User: How does an antibody grip a surface where acidic helix side chains lie beside aromatic rings and exposed loop backbone? The target is an MmcQ/YjbR family DNA-binding protein.

Target sequence: MADDVDAIFQRLKRLTAEAGLPDVEESTSYGNPALKVGGKSFVAVKNAETIVISISLDDKEHLLEMAPDVYFQTDHYVGWPHLPVRAAVIGDEELRLRLIGAWLFRAPKKLAAGFKDQARS

Starting Fv: VH: QVQLVESGGGVVQPGRSLRLSCAASGFTFSRNDMHWVRQAPGKGLEWVAVISGRLKHTYSVDSVKGRFTISRDNSKNTLFLQMNSLRAEDTAVYYCAKQAPNGYSPARFDVWGQGTTVTVSS VL: QSVLTQPPSVSAAPGQKVTISCSGSSSNIGSNDVSWYQQLPGTAPKLLIYDDDERASGIPDRFSGSKSGTSTTLGITGLQTGDEADYYCGTTDSSTYNVVFGGGTKLTVL

A model of the two together, with the target as the first chain:
């Protein structure tokens, strides 16, 4: 439902703000609510059940293998750096880590390096 | 040296089957998504199918769904295309292609084989 | 018909510059990164350009890529007779999730 999509999107916005991710822009990706960095979407709400995150292909297959209750694959995403996530199953702490990883995957290198340096202090 | 070598092409009658192989070397095969791309005589490139590295999830173009099956044997560094119910329009050179490991899109093929020819003719 | 539209042929003299256009839509070129491939006569395709404008390893800087909106362009300067080939743009289409190619452009160096 549209209200469930909005609730998930507000959850994503809150978690990215709590993680201190700079230069996050609200937008749409293929008609879905999305968050972008450097003009590139790193997370979107696909529907009332599913978040799609950006992720390397190697990390994607790792999560699919190790946590199939949380992460899943649709056949049309094979080869894409996109990983569907069950919104109702993933907890906020894990989702925050995935959002940081997704942002780092898409962010311009200087911006990402600056964030990593700040996080170490 | 990264290399892909296709084999198994030939001349077959419509409705018959062929199995193509692609021998891979010079990279960690099981960590790379692999594709088949074909080219009909005198025509352009047409993507056929993809298979993921370890979990072997697959996706293919609609025109071959239900007829072609992409598969892999990671212990032998070999990609396969099982082609059933072949039609004249399947006549093409078939290339295996390696998807770049750091790509943002499945359409980035950094290594191609030389191709193997499939001719479907009465 | 190919999903992406390229001119069927272009030609120029050695030393000159050409551009090869590739037109798509918001669901493909407008949303996803573009690659360019060179196919020399009788050979397999070779990656030239990826991520819209990045050169593949070993590709000289006289090859360049650019993208604006739903169109992308391959530029080749200092043309050599060895550049005579077919050139394809490729990307993904987010409405079908297929990899899609242009119909190819034959470059003749006269």
């Amino acid at each position: 439902m549209a209200d469930d999509v909005d609730a998930i999107f507000q959850r994503l916005k809150r978690l990215t703000a709590e993680a201190g991710l700079p230069d996050v822009e609200e937008s749409t990706s293929y008609g879905n609510p999305a968050l972008k960095v450097g003009g590139k979407s790193f997370v979107a709400v696909k529907n009332a059940e599913t978040i799609v995150i950006s992720i390397s292909l190697d990390d994607k297959e790792h999560l699919l293998e190790m946590a199939p209750d949380v992460y899943f694959q649709t056949d049309h995403y094979v080869g894409w750096p996109h990983l569907p996530v069950r919104a109702a199953v993933i907890g906020d702490e894990e989702l925050r880590l995935r959002l940081i990883g997704a942002w780092l995957f898409r962010a311009p290198k200087k911006l990402a390096a600056g964030f990593k340096d700040q996080a170490r202090s | 040296q990264v290399q892909l070598v296709e084999s198994g092409g030939g001349v077959v009658q419509p409705g018959r089957s062929l199995r193509l192989s692609c021998a891979a070397s010079g990279f960690t095969f099981s960590r790379n998504d692999m594709h088949w791309v074909r080219q009909a005589p005198g025509k352009g490139l047409e993507w056929v199918a993809v298979i993921s590295g370890r979990l072997k999830h697959t996706y293919s173009v609609d025109s071959v769904k239900g007829r072609f099956t992409i598969s892999r044997d990671n212990s032998k560094n070999t990609l396969f295309l099982q082609m059933n119910s072949l039609r004249a329009e399947d006549t093409a050179v078939y290339y295996c292609a390696k998807q770049a490991p750091n790509g943002y899109s499945p359409a980035r093929f950094d290594v191609w084989g030389q191709g193997t020819t499939v001719t479907v003719s009465s | 018909q190919s999903v992406l539209t390229q001119p069927p042929s272009v030609s120029a003299a050695p030393g000159q510059k050409v551009t090869i256009s590739c037109s798509g839509s918001s669901s493909n070129i407008g949303s996803n990164d573009v690659s360019w491939y060179q196919q020399l006569p009788g050979t397999a395709p070779k990656l030239l350009i990826y991520d819209d404008d990045e050169r593949a390893s070993g590709i000289p800087d006289r090859f360049s890529g650019s993208k604006s909106g739903t169109s992308t362009t391959l530029g080749i300067t200092g043309l050599q007779t060895g550049d005579e080939a077919d050139y394809y743009c490729g990307t993904t289409d987010s409405s079908t999730y297929n990899v899609v190619f242009g119909g190819g452009t034959k470059l003749t160096v006269l």

Advisor: It has to cover the nonpolar parts while giving polar groups partners to replace the water they lose. At the start, heavy Arg31 and Arg54 form salt bridges with the target's acidic helix, the heavy CDR-H3 loop meets target Gly79, Trp80 and Phe105, and the light chain lies over target Tyr30, His76, Tyr77 and Trp80. All structures and binding effects here are predictions, not experimental findings. Numbering is sequential along each chain, and each step is compared with the parent, the best design so far.

User: What does light Y97H do?

Advisor: It is predicted to impair binding severely. In CDR-L3, light Tyr97 rests against target His76, Tyr77 and Trp80. The histidine variant has no reliable modelled position, so it is only an inference that a smaller, more polar ring covers this cluster poorly. Tyrosine stays.

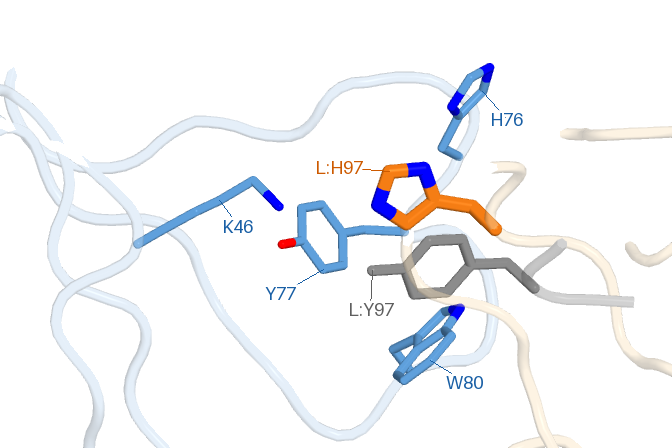
Light Y97H near target Lys46, His76, Tyr77 and Trp80, with the old side chain gray, the new one orange and target residues blue. Dashes in these pictures mark polar contacts in a single prediction; some don't hold up in repeat predictions, and the text doesn't count them.

User: What about heavy R54Y, L55E and P106D together?

Advisor: Predicted affinity is far lower, and the parent stands. Heavy Arg54 pairs with target Asp58 and Glu65, heavy Leu55 lies against Glu61, Leu64 and Glu65, and heavy Pro106 covers Gly79 and Trp80. The new contacts are uncertain. Removing a positive charge and adding acids near an acidic helix plausibly causes repulsion, but no single mutation can be blamed.

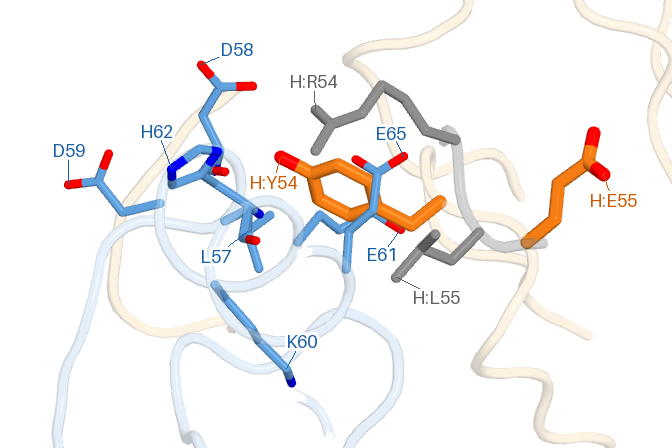
Heavy R54Y and L55E, laid onto the parent's pose, near target Asp58, Glu61 and Glu65.

User: And light V99R?

Advisor: The modelled interface improves. Light Val99 in CDR-L3 has no lasting contact, whereas arginine hydrogen-bonds to the backbone of target Val78, probably because its long side chain can carry a donor to the carbonyl. Heavy His57 also trades packing for a hydrogen bond with target Gln73, and some packing shifts around target Gly79 to Pro81. This becomes the parent.

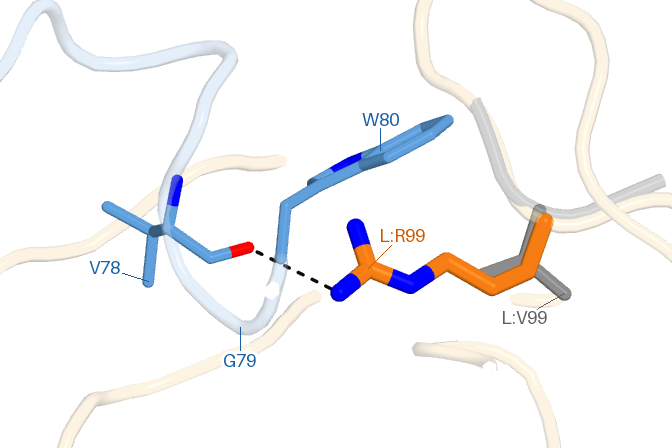
Light V99R beside target Val78, Gly79 and Trp80.

User: How do heavy R31Y, T58M and P106Y fare?

Advisor: They come out far behind in the prediction and are dropped. In the parent, heavy Arg31 forms a salt bridge with target Asp58, heavy Thr58 grazes Asp75 and Val78, and heavy Pro106 sits on Trp80. The variant cannot be placed with confidence. Losing the charge pair or crowding the tryptophan could each contribute.

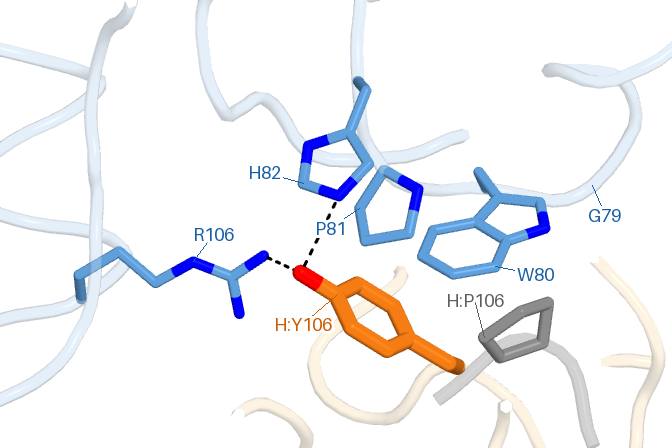
Heavy P106Y with target Gly79, Trp80, Pro81, His82 and Arg106.

User: What follows from heavy Y59L and Y104F with light S94L?

Advisor: This step is predicted to diminish binding sharply, so the parent stays. Heavy Tyr59 leans on target Asp75 and His76. Heavy Tyr104 contacts target Pro81, His82, Phe105 and Arg106 and hydrogen-bonds to His82, while light Ser94 only brushes Trp80. Each mutation removes a hydroxyl, and Y59L also removes a ring, but without a dependable structure the cause remains open.

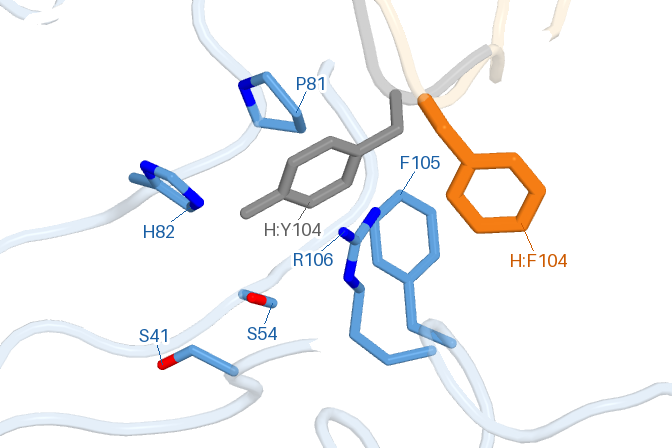
Heavy Y104F near target Pro81, His82, Phe105 and Arg106.

User: What about heavy N102D and Y104R with light S31D?

Advisor: Predicted affinity is higher, and all three are carried forward. Heavy Arg104 gives up the tyrosine's broad contacts but stays against target Phe105 and hydrogen-bonds to its backbone. Heavy Asp102 just reaches target Phe105, and light Asp31 just reaches Tyr30, where neither old residue has a steady contact. The backbone bond may help, though this step cannot apportion credit.

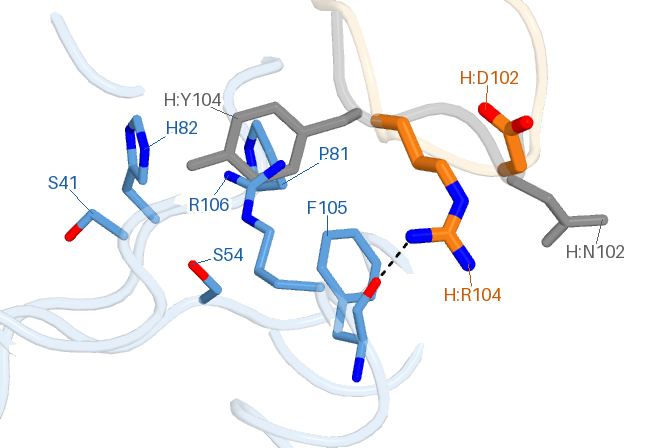
Heavy Y104R and N102D near target Pro81, His82, Phe105 and Arg106.

User: And heavy S52G and D102S with light Y97D?

Advisor: The modelled interface deteriorates badly, and none is kept. Heavy Ser52 hydrogen-bonds to target Glu61 and glycine lacks its hydroxyl, while heavy Asp102 is only marginally involved. Light Y97D puts a small acid where a ring meets target His76, Tyr77 and Trp80. That seems unfavorable, but the new contacts are unresolved and the effects inseparable.

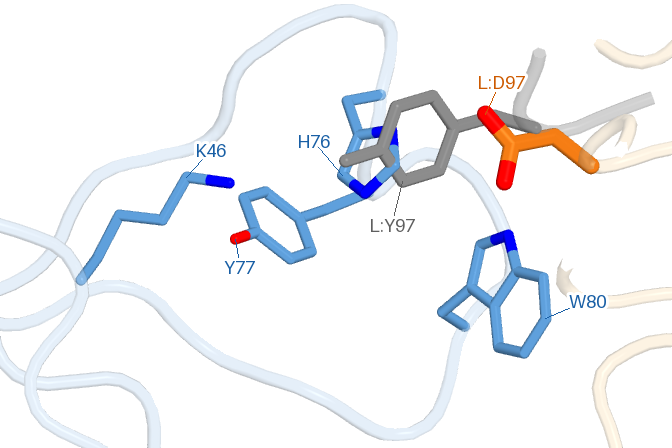
Light Y97D with target Lys46, His76, Tyr77 and Trp80.

User: What do heavy R54H and L55Y with light D31V do?

Advisor: They are predicted to impair binding greatly, leaving the parent in place. Heavy Arg54 and Leu55 both use their backbone to hydrogen-bond to target Glu61, with the leucine also fitting against Leu64 and Glu65. Light Asp31 skims target Tyr30. No trustworthy arrangement emerges for the variant, though rigid rings might disturb the fit of this CDR-H2 turn on the helix.

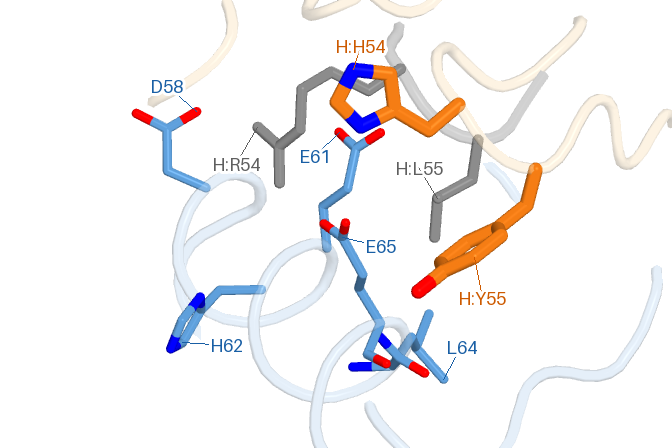
Heavy L55Y and R54H beside target Asp58, Glu61, His62, Leu64 and Glu65.

User: What does heavy R54Y do alone?

Advisor: It comes out behind in the prediction. Heavy Tyr54 keeps the backbone bond and packing with target Glu61 and adds contact with Glu65, which heavy Leu55 loses. Heavy Asp33 also ceases to sit near the like charge of target Glu61. These contacts do not clearly explain the decline, but a positive charge probably suits the acidic helix better than a neutral ring. Arginine stays.

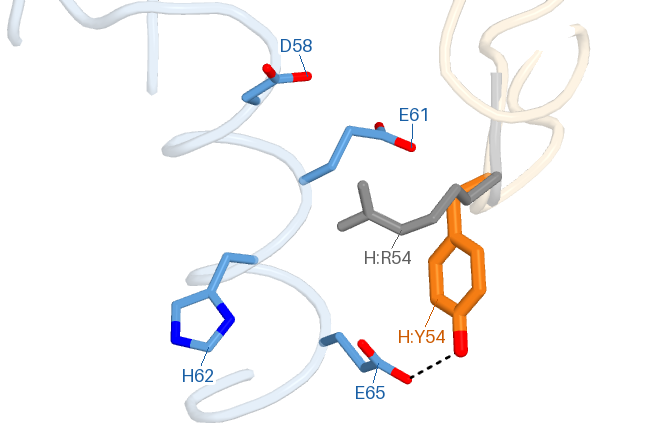
Heavy R54Y beside target Asp58, Glu61, His62 and Glu65.

User: How about light Y97L?

Advisor: Predicted affinity is much lower. Leucine still touches target His76 and Trp80 but misses Tyr77, and heavy Tyr59 loses its contact with His76. Extra packing by heavy His57 and a salt bridge from light Asp33 to target Lys40 do not compensate. Hydrophobicity alone seems insufficient here, and the mutation is dropped.

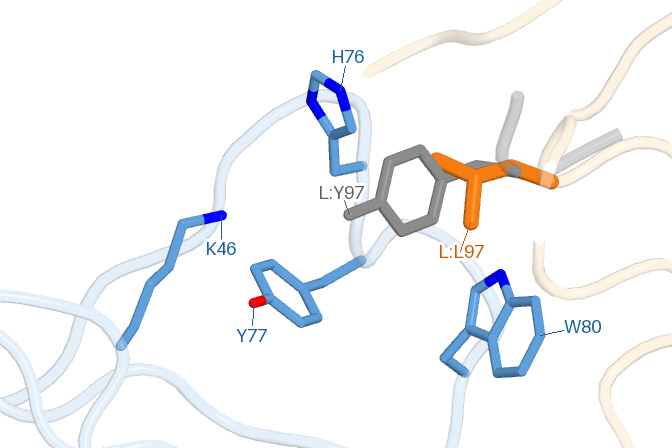
Light Y97L with target Lys46, His76, Tyr77 and Trp80.

User: And light Y97P?

Advisor: It is predicted to diminish binding strongly. Proline contacts target Asp75 and His76, giving up Tyr77 and Trp80. Heavy Tyr59 again loses target His76, and heavy His57 swaps its Gln73 hydrogen bond for packing, although heavy Arg54 gains a salt bridge with Asp58. Taken together, the replacements suggest that this cluster needs the reach of tyrosine's ring, which is retained.

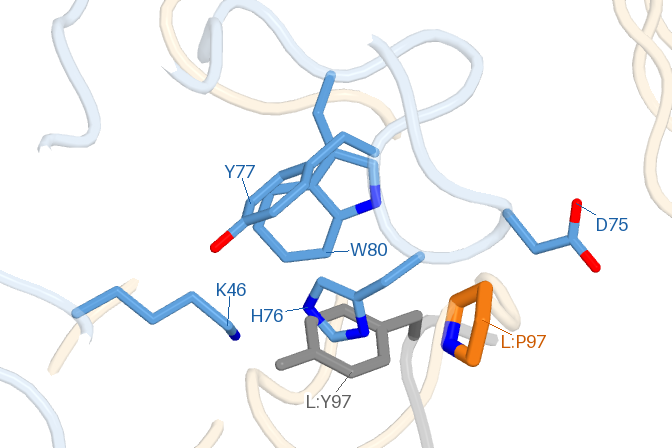
Light Y97P with target Asp75, His76, Tyr77 and Trp80.

User: What happens with light D31S?

Advisor: Predicted binding is essentially unchanged, so the parent keeps aspartate. The restored serine sits more fully against target Tyr30, and heavy Arg54 gains a salt bridge with Asp58, without net benefit. This suggests that the earlier gain involving light S31D comes mainly from heavy N102D, Y104R or both.

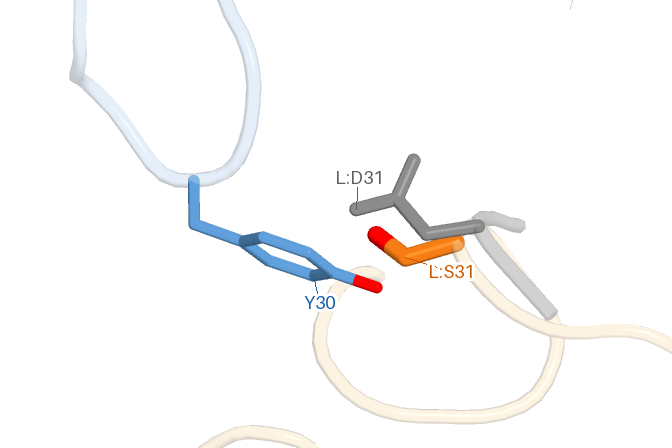
Light D31S beside target Tyr30.

User: What about heavy D33V?

Advisor: This mutation is predicted to boost binding and joins the parent. In CDR-H1, heavy Asp33 hydrogen-bonds to the backbone of target Gly79 but lies close to the negative Glu61. Valine simply rests against Gly79. Avoiding repulsion and the cost of burying an acid plausibly outweighs the lost bond. Heavy His57 also gains contact with target Val78, while heavy Arg104 loses its bond to Phe105 and approaches the positive Lys40.

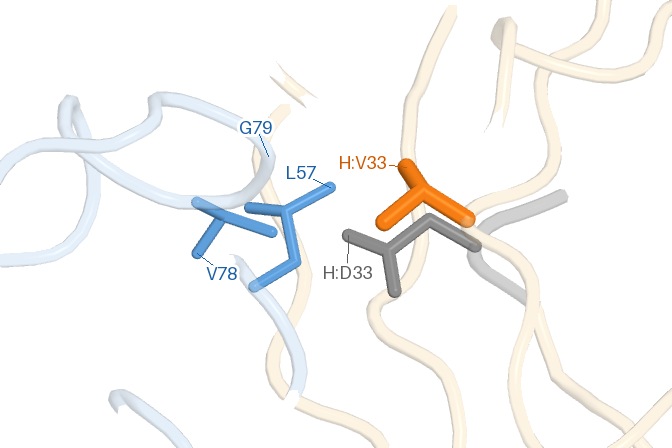
Heavy D33V near target Leu57, Val78 and Gly79.

User: And light R99V?

Advisor: The modelled interface deteriorates. Light Arg99's hydrogen bond to the backbone of target Val78 disappears, and valine finds no stable partner. Renewed contact between heavy Pro106 and target Gly79 does not make up for it. The reversal supports the value of the arginine, which stays.

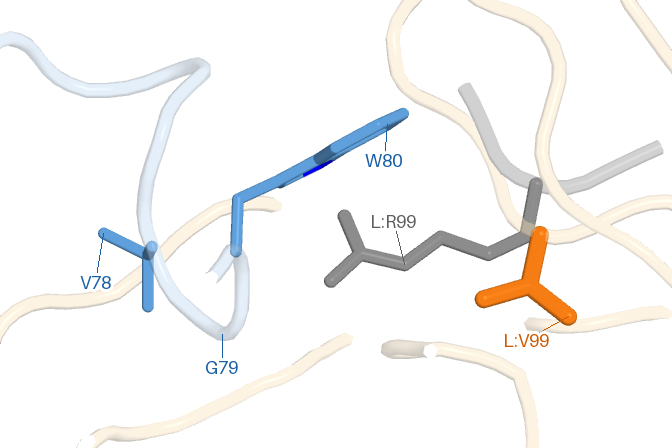
Light R99V beside target Val78, Gly79 and Trp80.

User: Which design is best overall?

Advisor: The one carrying heavy D33V, N102D and Y104R with light S31D and V99R. It comes out far ahead of the start in the prediction, with a confidently modelled interface.

Its sequence: VH: QVQLVESGGGVVQPGRSLRLSCAASGFTFSRNVMHWVRQAPGKGLEWVAVISGRLKHTYSVDSVKGRFTISRDNSKNTLFLQMNSLRAEDTAVYYCAKQAPDGRSPARFDVWGQGTTVTVSS VL: QSVLTQPPSVSAAPGQKVTISCSGSSSNIGDNDVSWYQQLPGTAPKLLIYDDDERASGIPDRFSGSKSGTSTTLGITGLQTGDEADYYCGTTDSSTYNRVFGGGTKLTVL

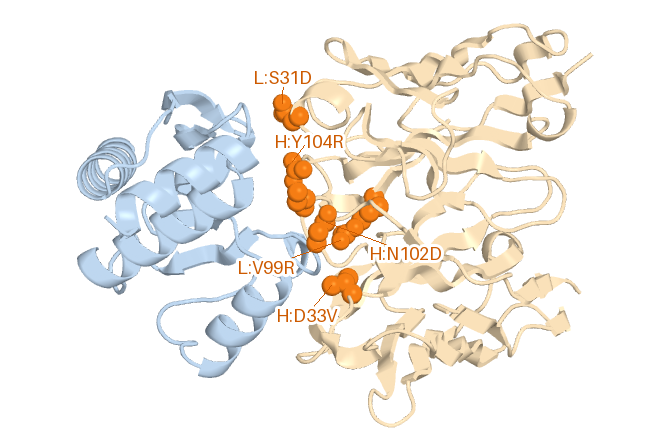
The whole final complex, with the target pale blue, the binder pale orange and side chains that differ from the start as orange spheres.

User: What does this target want from a binder?

Advisor: The predictions favor tyrosine at light 97 across target His76, Tyr77 and Trp80, and arginine at light 99 to reach the Val78 backbone. Near the acidic helix, they favor arginine at heavy 54 and a small nonpolar side chain, valine, at heavy 33.

They also support keeping heavy Arg31 for target Asp58, heavy Ser52 and Leu55 around Glu61, heavy Tyr59 on Asp75 and His76, and heavy Pro106 on Trp80, though that evidence comes only from combined mutations. Heavy Asp102 and Arg104 are favored as a pair for unclear reasons, since the arginine ends up near the like charges of target Lys40 and Arg106. Light 31 accepts serine or aspartate.

The predictions argue against placing acids near target Glu61, removing positive charge that faces its helix, and putting smaller side chains in place of light Tyr97.